Substitutions in an antibody Fv against a bacterial DUF503 protein

The binder covered a stretch of beta sheet on a bacterial DUF503 domain-containing protein, along with part of a neighbouring helix and nearby loops. This surface mixed exposed hydrophobic side chains with several acidic ones. Every structure here was modelled, and each statement about binding came from a computed assessment of the interface, with nothing measured.

Target sequence: MIIGTLIMSIHIPASESLKGKRAVLRSPLTRTRNSFNVSIAEVDHLDKWQRATIGVACVNTDQKHANATLDKVVELWNRESDLQILDYDISLETIGLEWS

Starting Fv: VH: QVHLEESGGGLVKPGGSLRLSCVASGFTFDNYFMSWIRQAPGKGLEWLSYIFQSAEFTSNADSMKGRFTISRDNARSSLYLQVHSLRVEDTAVYYCARQKNPRQRLNVIIQHWGQGTLVTVSS VL: QSALTQPPSASGTPGQRVTISCSGSSSGKRFLSVHWYQQLPGTAPKLLIYSSNQRPSGVPDRFSGSRSGTSASLAISGLRSEDEADYYCAALDMFTDLMVFGTGTKVTVL

Backbone model:
Amino acid sequence: MIIGTLIMSIHIPASESLKGKRAVLRSPLTRTRNSFNVSIAEVDHLDKWQRATIGVACVNTDQKHANATLDKVVELWNRESDLQILDYDISLETIGLEWS
Amino acid sequence: QVHLEESGGGLVKPGGSLRLSCVASGFTFDNYFMSWIRQAPGKGLEWLSYIFQSAEFTSNADSMKGRFTISRDNARSSLYLQVHSLRVEDTAVYYCARQKNPRQRLNVIIQHWGQGTLVTVSS
Amino acid sequence: QSALTQPPSASGTPGQRVTISCSGSSSGKRFLSVHWYQQLPGTAPKLLIYSSNQRPSGVPDRFSGSRSGTSASLAISGLRSEDEADYYCAALDMFTDLMVFGTGTKVTVL
């Protein structure tokens, strides 16, 4: 079993309120949930007007497929004009399914 | 053929001011984050500041706040660093850097550096 | 603020493998992907490794990067005299929104 995680550090240069940030994030969050079999949420900097940390997780049987899914999530977010990805990190972990 | 050319360095007395310039060519300047990075003689690299494509937002190291101002002129394909209240510890080579590659997903990667301009702060 | 810490030096003979560590704060993930830059004497730095383990076009495959937990490593296999340089890791500090460079490692070829 493969668990894939993605962390994205996001900057929202024109946001002047938490309401403004949530408005910018709503579309890419919704499109990510609709387009990919992943869990996604804002996981840090919740009180910052111009920052967001986005966490993504997926389960898969193949490392290449898990990585490809998370890469496509990064591409979806990279195309957003009202925010900028500063950096991101993809991690893949193999979890053994052996039973006694 | 990406080219970044820094200028405006030189010898200056403590408390003085300089304006460093970087002229860019070989790419669409408006599409890129730009950075200033410095290196004191015999020391490591320090990321001073970066500026977004529209110049509406900047991020500055704490050591630079209140004394350094990054700006850009997209019509002239130019990046600037205005430096005030210079101190001896500001003596360094100052590099202009192109941060984002439009074919890469990361906005913080530097693929292209200028040659650097030397700022010497000495009484 | 937390710095990225590197050993100040590393050395090897031609043909050896040299590794350079890069360590951040151990209290949670403050830094994201680690990037590596090579600075030859008297020159501007060059990108060597990005996103912890990706090699840009034109970088020899004897350079490799890896990451484990809050630590990253650069390896130089088949060490050559032209590899004598300063090496810096870099990462985004999520607390300050500033890219930070590691303390730097001078690699010497004996």

Numbering runs sequentially along each chain, without an antibody numbering scheme. Binder residues are marked heavy-chain or light-chain, and unmarked residues belong to the target.

At the start, heavy-chain CDR-H3 lay along the target strand around I85 to Y88, and heavy-chain R105 reached the helix acids D71 and E75. Heavy-chain phenylalanines covered H11, P13, Q84 and L86, while the light chain met I7, D87, D89, H45 and R51. Each variant was built on the baseline, meaning the best design up to that point, and compared with it.

1. The light-chain S52->Y variant was predicted to bind more strongly than the baseline. The serine, in CDR-L2, had made no lasting contact, whereas the tyrosine lay against D89 and hydrogen bonded to it, as light-chain S33 gave up its own bond to that acid. Hydrogen bonds also appeared from heavy-chain R105 to Y88, from light-chain R67 to the I90 backbone, and between the backbones of heavy-chain N107 and L86. The longer side chain probably helped seat the Fv along the strand. This became the baseline.

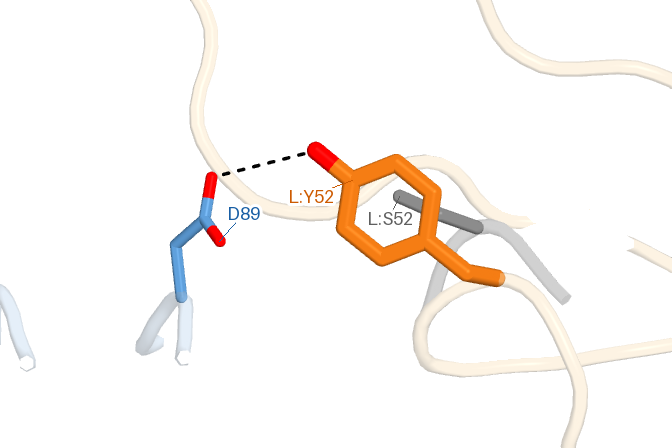
Light-chain S52->Y beside target D89, with the old side chain in gray, the new one in orange and the target in blue. Here and below, any dashes link polar atoms that lie close in one sampled model; some don't hold up in repeat predictions, and the text doesn't count them.

2. With light-chain S33->R introduced, the prediction was much looser binding. This CDR-L1 serine had hydrogen bonded to the backbone of Y88, and with arginine the complex could not be modelled reliably. A positive charge might look attractive near D87 and D89, but a residue so close to the target backbone probably had no room to grow. The serine stayed.

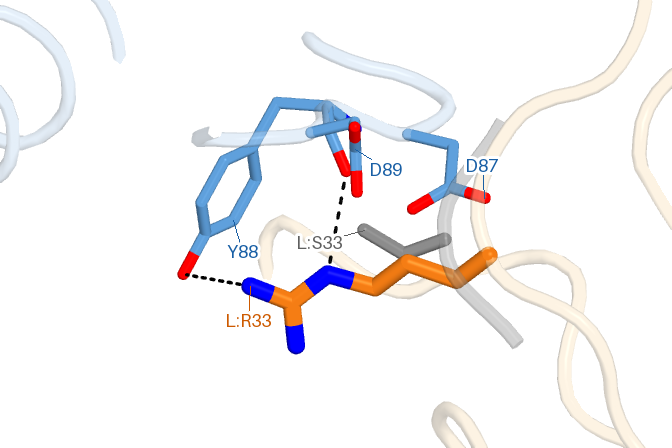
Light-chain S33->R with target D87, Y88 and D89.

3. The computed verdict on heavy-chain F33->Y + F52->Y + P102->V was greatly reduced binding. Heavy-chain F33 in CDR-H1 had rested against Q84 and L86, heavy-chain F52 in CDR-H2 had covered H11 and L86, and heavy-chain P102 in CDR-H3 had only grazed N78. No trustworthy docking emerged, so there were no new contacts to read. An added hydroxyl may have been hard to bury, or losing proline may have loosened the loop, but the effects could not be separated. The set was dropped.

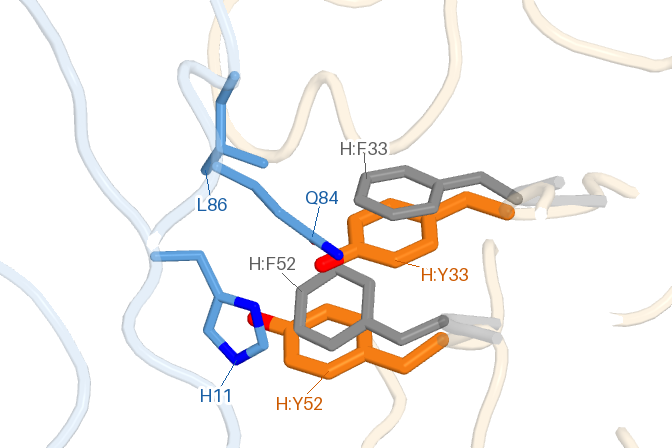
Heavy-chain F33->Y and F52->Y near target H11, Q84 and L86, with the variant laid onto the earlier design's pose.

4. The heavy-chain L106->F variant was expected to bind far more weakly than the baseline. The leucine had sat against D87 and Y88, in the part of CDR-H3 that followed the strand. With phenylalanine, the placement of the Fv became uncertain. Both residues are hydrophobic, so the likely trouble was shape, with a broad, rigid ring failing to fit an aliphatic site. It was not kept.

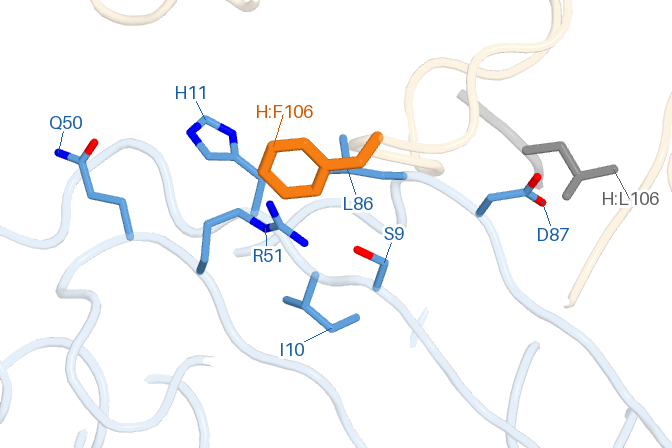
Heavy-chain L106->F laid onto the earlier design's pose, with target residues including S9, H11, L86 and D87.

5. Introducing heavy-chain Y50->F + heavy-chain L106->I + light-chain S51->R gave tighter predicted binding. In CDR-L2, a serine that had not engaged the target became an arginine that lay against Y88 and hydrogen bonded to it. Heavy-chain I106 kept the leucine's contacts with D87 and Y88, while heavy-chain position 50 lost a faint contact with L86. Heavy-chain R105 also settled against N78. Arginine suits an exposed tyrosine, offering both a flat face and hydrogen bond donors, but the gain could only be assigned to the group. All three were carried forward.

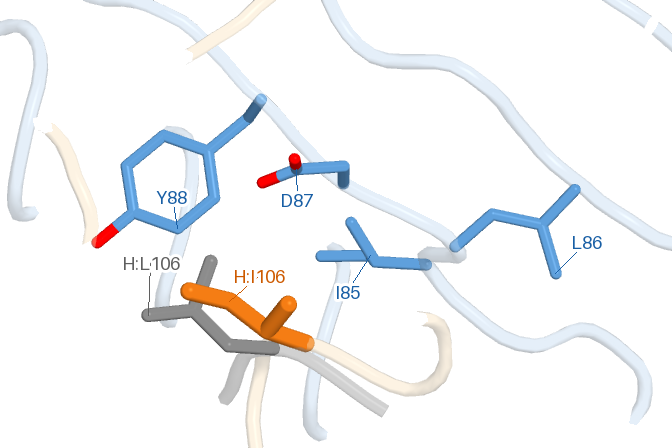
Heavy-chain L106->I beside target I85, L86, D87 and Y88.

6. For light-chain R30->G, the modelled verdict was reduced binding. Neither residue held a contact with the target, yet neighbouring light-chain K29 lost its salt bridge to D89 and its packing with I7 and D89. Light-chain S33 regained a hydrogen bond to D89, which evidently did not compensate. Glycine may have made CDR-L1 too flexible to hold the lysine in place, and it also removed a positive charge near an acidic surface. The arginine was retained.

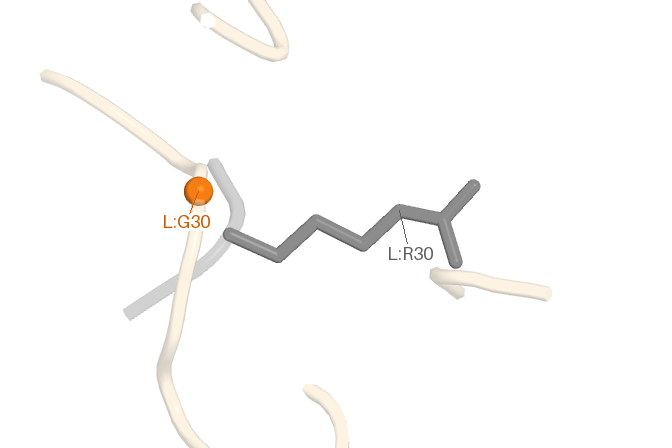
Light-chain R30->G, with no target residue close enough to be drawn.

7. The heavy-chain V108->D variant was predicted to show much weaker binding than the baseline. This CDR-H3 valine had nestled against L86 and D87 and formed a backbone hydrogen bond with L86. Aspartate lost the L86 contacts and put a negative charge beside D87. Light-chain contacts shifted too, with some gained but the hydrogen bonds to the Y88 and I90 backbones lost. Charge repulsion and the loss of hydrophobic cover were the likely causes, and the baseline stood.

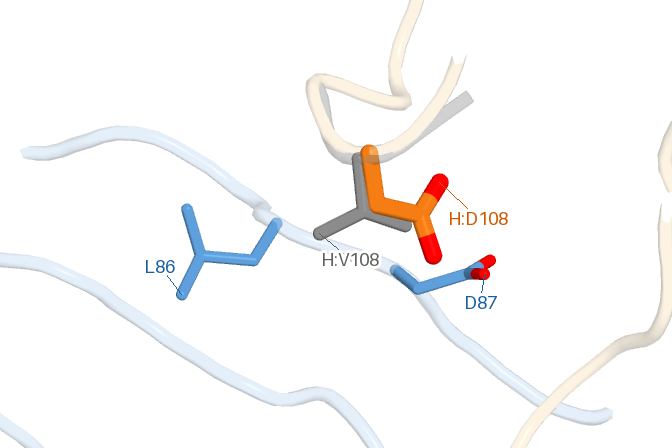
Heavy-chain V108->D next to target L86 and D87.

8. When light-chain R51->I went in, the model indicated far looser binding. Isoleucine touched D87 but replaced neither the arginine's packing with Y88 nor its hydrogen bond, and light-chain K29 no longer lay against D89. The position seemed to need a long, positive side chain able to reach the tyrosine. This supported the value of that arginine in the baseline, where it remained.

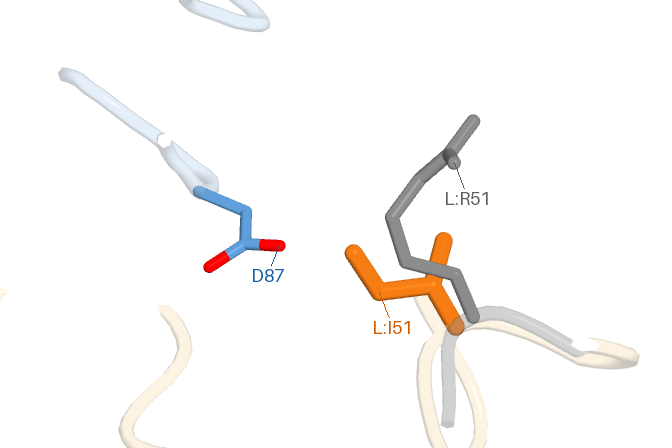
Light-chain R51->I near target D87, with the old binder laid onto the new pose.

9. The predicted verdict on heavy-chain F33->Y was improved binding. Tyrosine kept the ring contacts with Q84 and L86 and extended to H11, both touching it and hydrogen bonding to it. Heavy-chain F52 gained contact with P13 and Q84, and heavy-chain F57 moved from Q50 to R51, though heavy-chain Q53 lost its bond to Q84. The hydroxyl apparently found a polar partner without sacrificing hydrophobic cover. That suggested variant 3 had suffered from its other substitutions or their combination, although its baseline differed. The tyrosine was adopted.

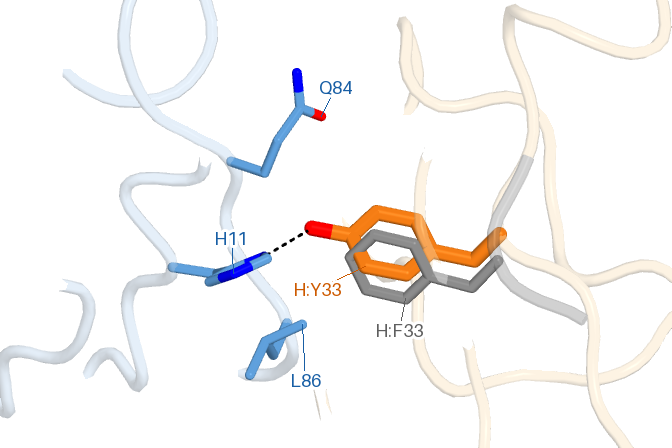
Heavy-chain F33->Y with target H11, Q84 and L86.

10. The heavy-chain Y33->E + light-chain Y52->I + light-chain D97->L variant was expected to bind much more weakly than the baseline. Glutamate hydrogen bonded to Q84 but left H11 and L86 without the ring. In CDR-L3, leucine still touched R51 but could not replace the aspartate's salt bridge to it or hydrogen bond to H45. Light-chain Y52 had by then only brushed D89, and isoleucine made no regular contact. Losing the ring and the charge pair both plausibly hurt, in unknown shares. None was kept.

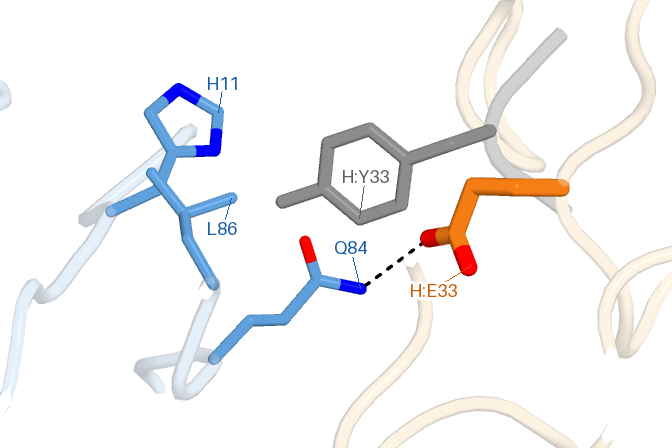
Heavy-chain Y33->E with target H11, Q84 and L86.

11. With heavy-chain R103->N + light-chain R51->K + light-chain Y52->G, the computed result was looser binding. Heavy-chain position 103, in CDR-H3, lost its backbone hydrogen bond to N78, and the glycine lost the tyrosine's light touch on D89. Lysine still lay against Y88, now bonding to its backbone, while heavy-chain R105 lost its bond to that residue. The drop was smaller than with isoleucine at light-chain position 51, consistent with lysine partly standing in for arginine, though the other substitutions blurred the comparison. The baseline was unchanged.

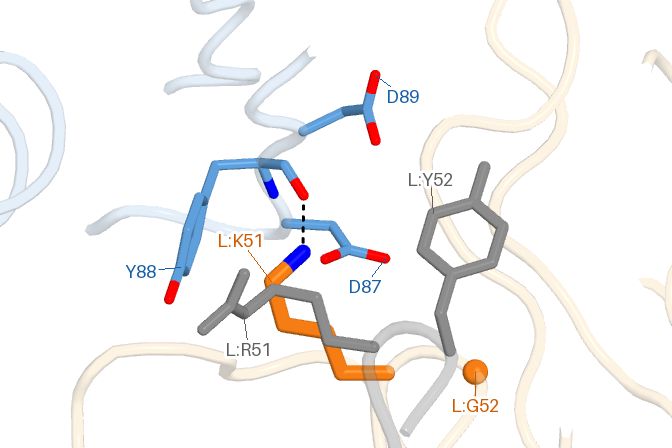
Light-chain R51->K and Y52->G near target D87, Y88 and D89.

12. The modelled verdict on heavy-chain V108->F was reduced binding. The ring still met L86 and D87, but the backbone pairing with L86 gave way to a hydrogen bond from the binder's backbone to D87. Heavy-chain Y33 traded H11 for a bond to Q84, and heavy-chain F57 left R51. Despite some new hydrogen bonds from CDR-H3, the extra bulk appeared to displace the heavy chain from its better fit. Valine stayed.

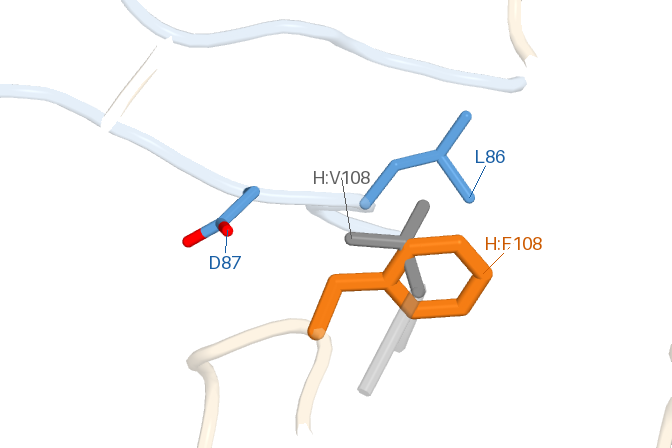
Heavy-chain V108->F against target L86 and D87.

13. The heavy-chain N107->Y variant was predicted to bind more weakly than the baseline. This CDR-H3 asparagine had hydrogen bonded to Q84 and the I85 backbone, while its own backbone paired with I85 and L86. Tyrosine rested against Q84 and L86 but kept only the L86 backbone pairing. A small amide seemed better suited than a ring to the exposed polar groups along this strand, so the substitution was dropped.

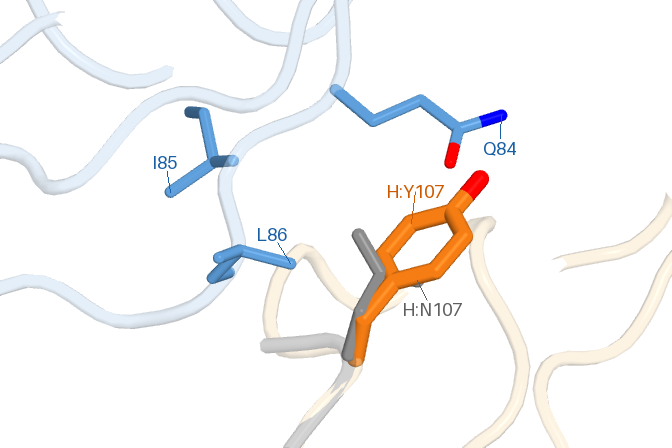
Heavy-chain N107->Y along target Q84, I85 and L86.

14. Introducing heavy-chain F50->P + heavy-chain R105->F + light-chain L32->S led to much looser predicted binding. Heavy-chain R105 had formed salt bridges with D71 and E75, bonded to Y88 and lain across V74 and N78, whereas phenylalanine touched only N78. Light-chain L32 had spanned I7 and D87 to D89, but serine engaged only D87. Proline lost a marginal L86 contact and may have distorted its own strand, as the nearby heavy-chain rings also lost contacts. Any of these could have contributed, and the set was discarded.

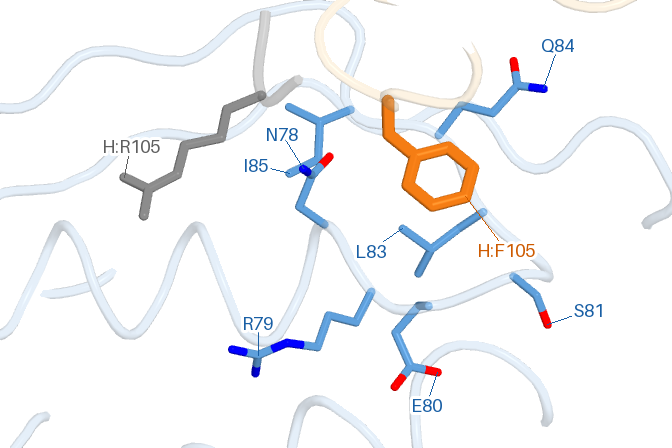
Heavy-chain R105->F near target residues including N78, Q84 and I85, with the old binder laid onto the new pose.

15. For heavy-chain F57->S, the computed verdict was reduced binding. The CDR-H2 ring had covered H11, R51 and L86, while serine merely skimmed H11 and Q50. Heavy-chain Y33 also left H11 for Q84, and heavy-chain F52 lost P13. The rings probably supported one another as a cluster, so removing one unsettled the rest. The phenylalanine was retained.

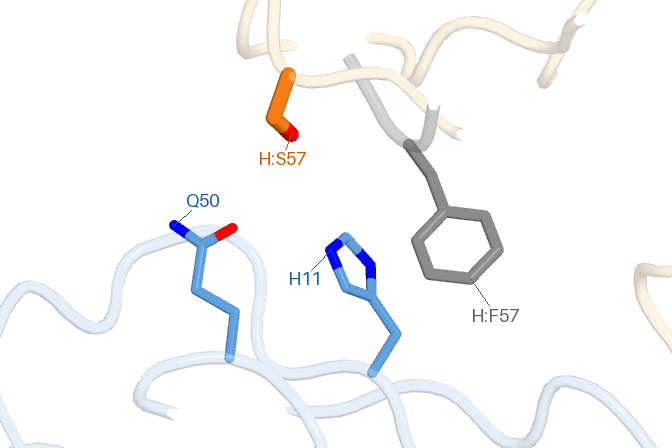
Heavy-chain F57->S near target H11 and Q50, with the old binder laid onto the new pose.

16. The heavy-chain Y33->N + A55->E + R105->Y variant was expected to show far weaker binding than the baseline. Asparagine bonded to Q84 but gave up H11 and L86, as glutamate had there. In CDR-H2, the new glutamate lost alanine's slight contacts with P13 and Q50. Heavy-chain Y105 lay along V74, E75 and N78, with a backbone bond to N78, but formed no salt bridges and lost Y88. Again a ring seemed a poor replacement for arginine, although that substitution was never tested alone. The baseline held.

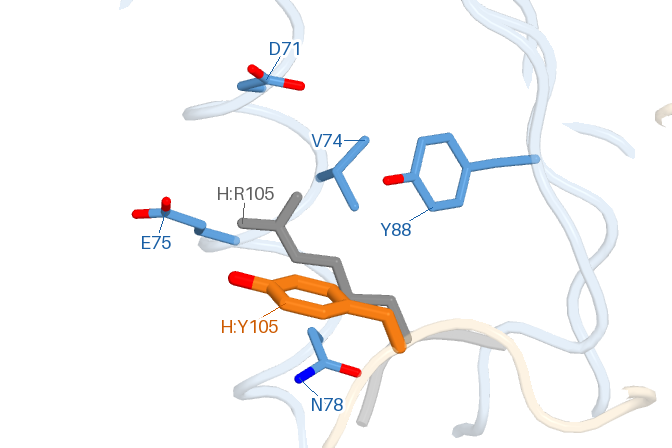
Heavy-chain R105->Y with target D71, V74, E75, N78 and Y88.

17. When heavy-chain V108->G was introduced, the prediction was much looser binding. Glycine scarcely reached L86 and lost both the D87 contact and the backbone pairing. Heavy-chain Y33 slipped off H11 and L86, and new light-chain contacts with R51 did not make up for it. Together with the aspartate and phenylalanine results, this suggested a site sized for a compact hydrophobic residue, where valine's branching may also have favoured an extended backbone. It was not adopted.

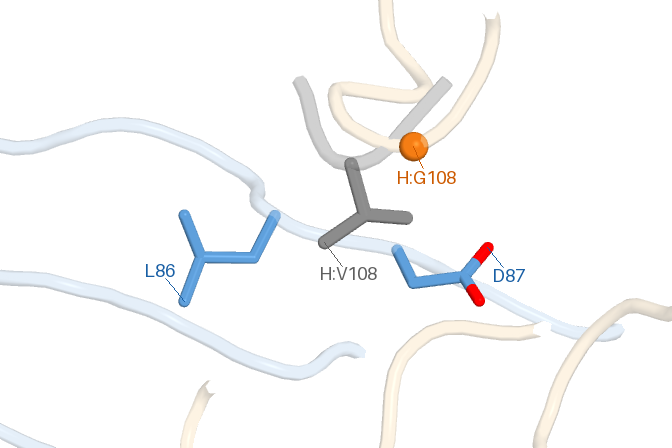
Heavy-chain V108->G beside target L86 and D87.

The best design overall was variant 9, carrying heavy-chain F33->Y + Y50->F + L106->I and light-chain S51->R + S52->Y. Its interface was modelled with confidence, and it was predicted to bind far better than the starting Fv.

Final Fv: VH: QVHLEESGGGLVKPGGSLRLSCVASGFTFDNYYMSWIRQAPGKGLEWLSFIFQSAEFTSNADSMKGRFTISRDNARSSLYLQVHSLRVEDTAVYYCARQKNPRQRINVIIQHWGQGTLVTVSS VL: QSALTQPPSASGTPGQRVTISCSGSSSGKRFLSVHWYQQLPGTAPKLLIYRYNQRPSGVPDRFSGSRSGTSASLAISGLRSEDEADYYCAALDMFTDLMVFGTGTKVTVL

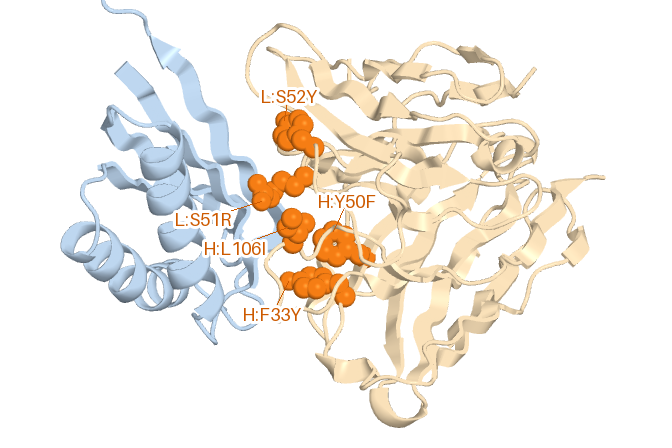
The whole final complex, with the target in pale blue, the binder in pale orange and the side chains that differ from the start as orange spheres.

The predictions favoured a binder that followed the target strand from Q84 to I90 closely. In CDR-H3, that meant an aliphatic residue at heavy-chain 106, a small amide at heavy-chain 107 and valine at heavy-chain 108, preserving the backbone pairing with I85 and L86. The patch around H11, P13 and L86 suited aromatic rings at heavy-chain 33, 52 and 57, with the hydroxyl of heavy-chain Y33 reaching H11.

Around that core, the models favoured long, positive side chains: light-chain R51 at Y88, light-chain K29 and R67 at D89, and heavy-chain R105 at D71 and E75. Light-chain D97 paired with target R51 and light-chain L32 covered I7, though these two and heavy-chain R105 were only changed in combinations. Tyrosine was preferred to serine at light-chain 52, even though its bond to D89 later faded.

The predictions argued against an acid beside D87, against bulk at light-chain 33 or heavy-chain 106 to 108, and against stripping rings from the H11 patch. They also disfavoured glycine at heavy-chain 108 and light-chain 30, the latter a position that mattered without touching the target.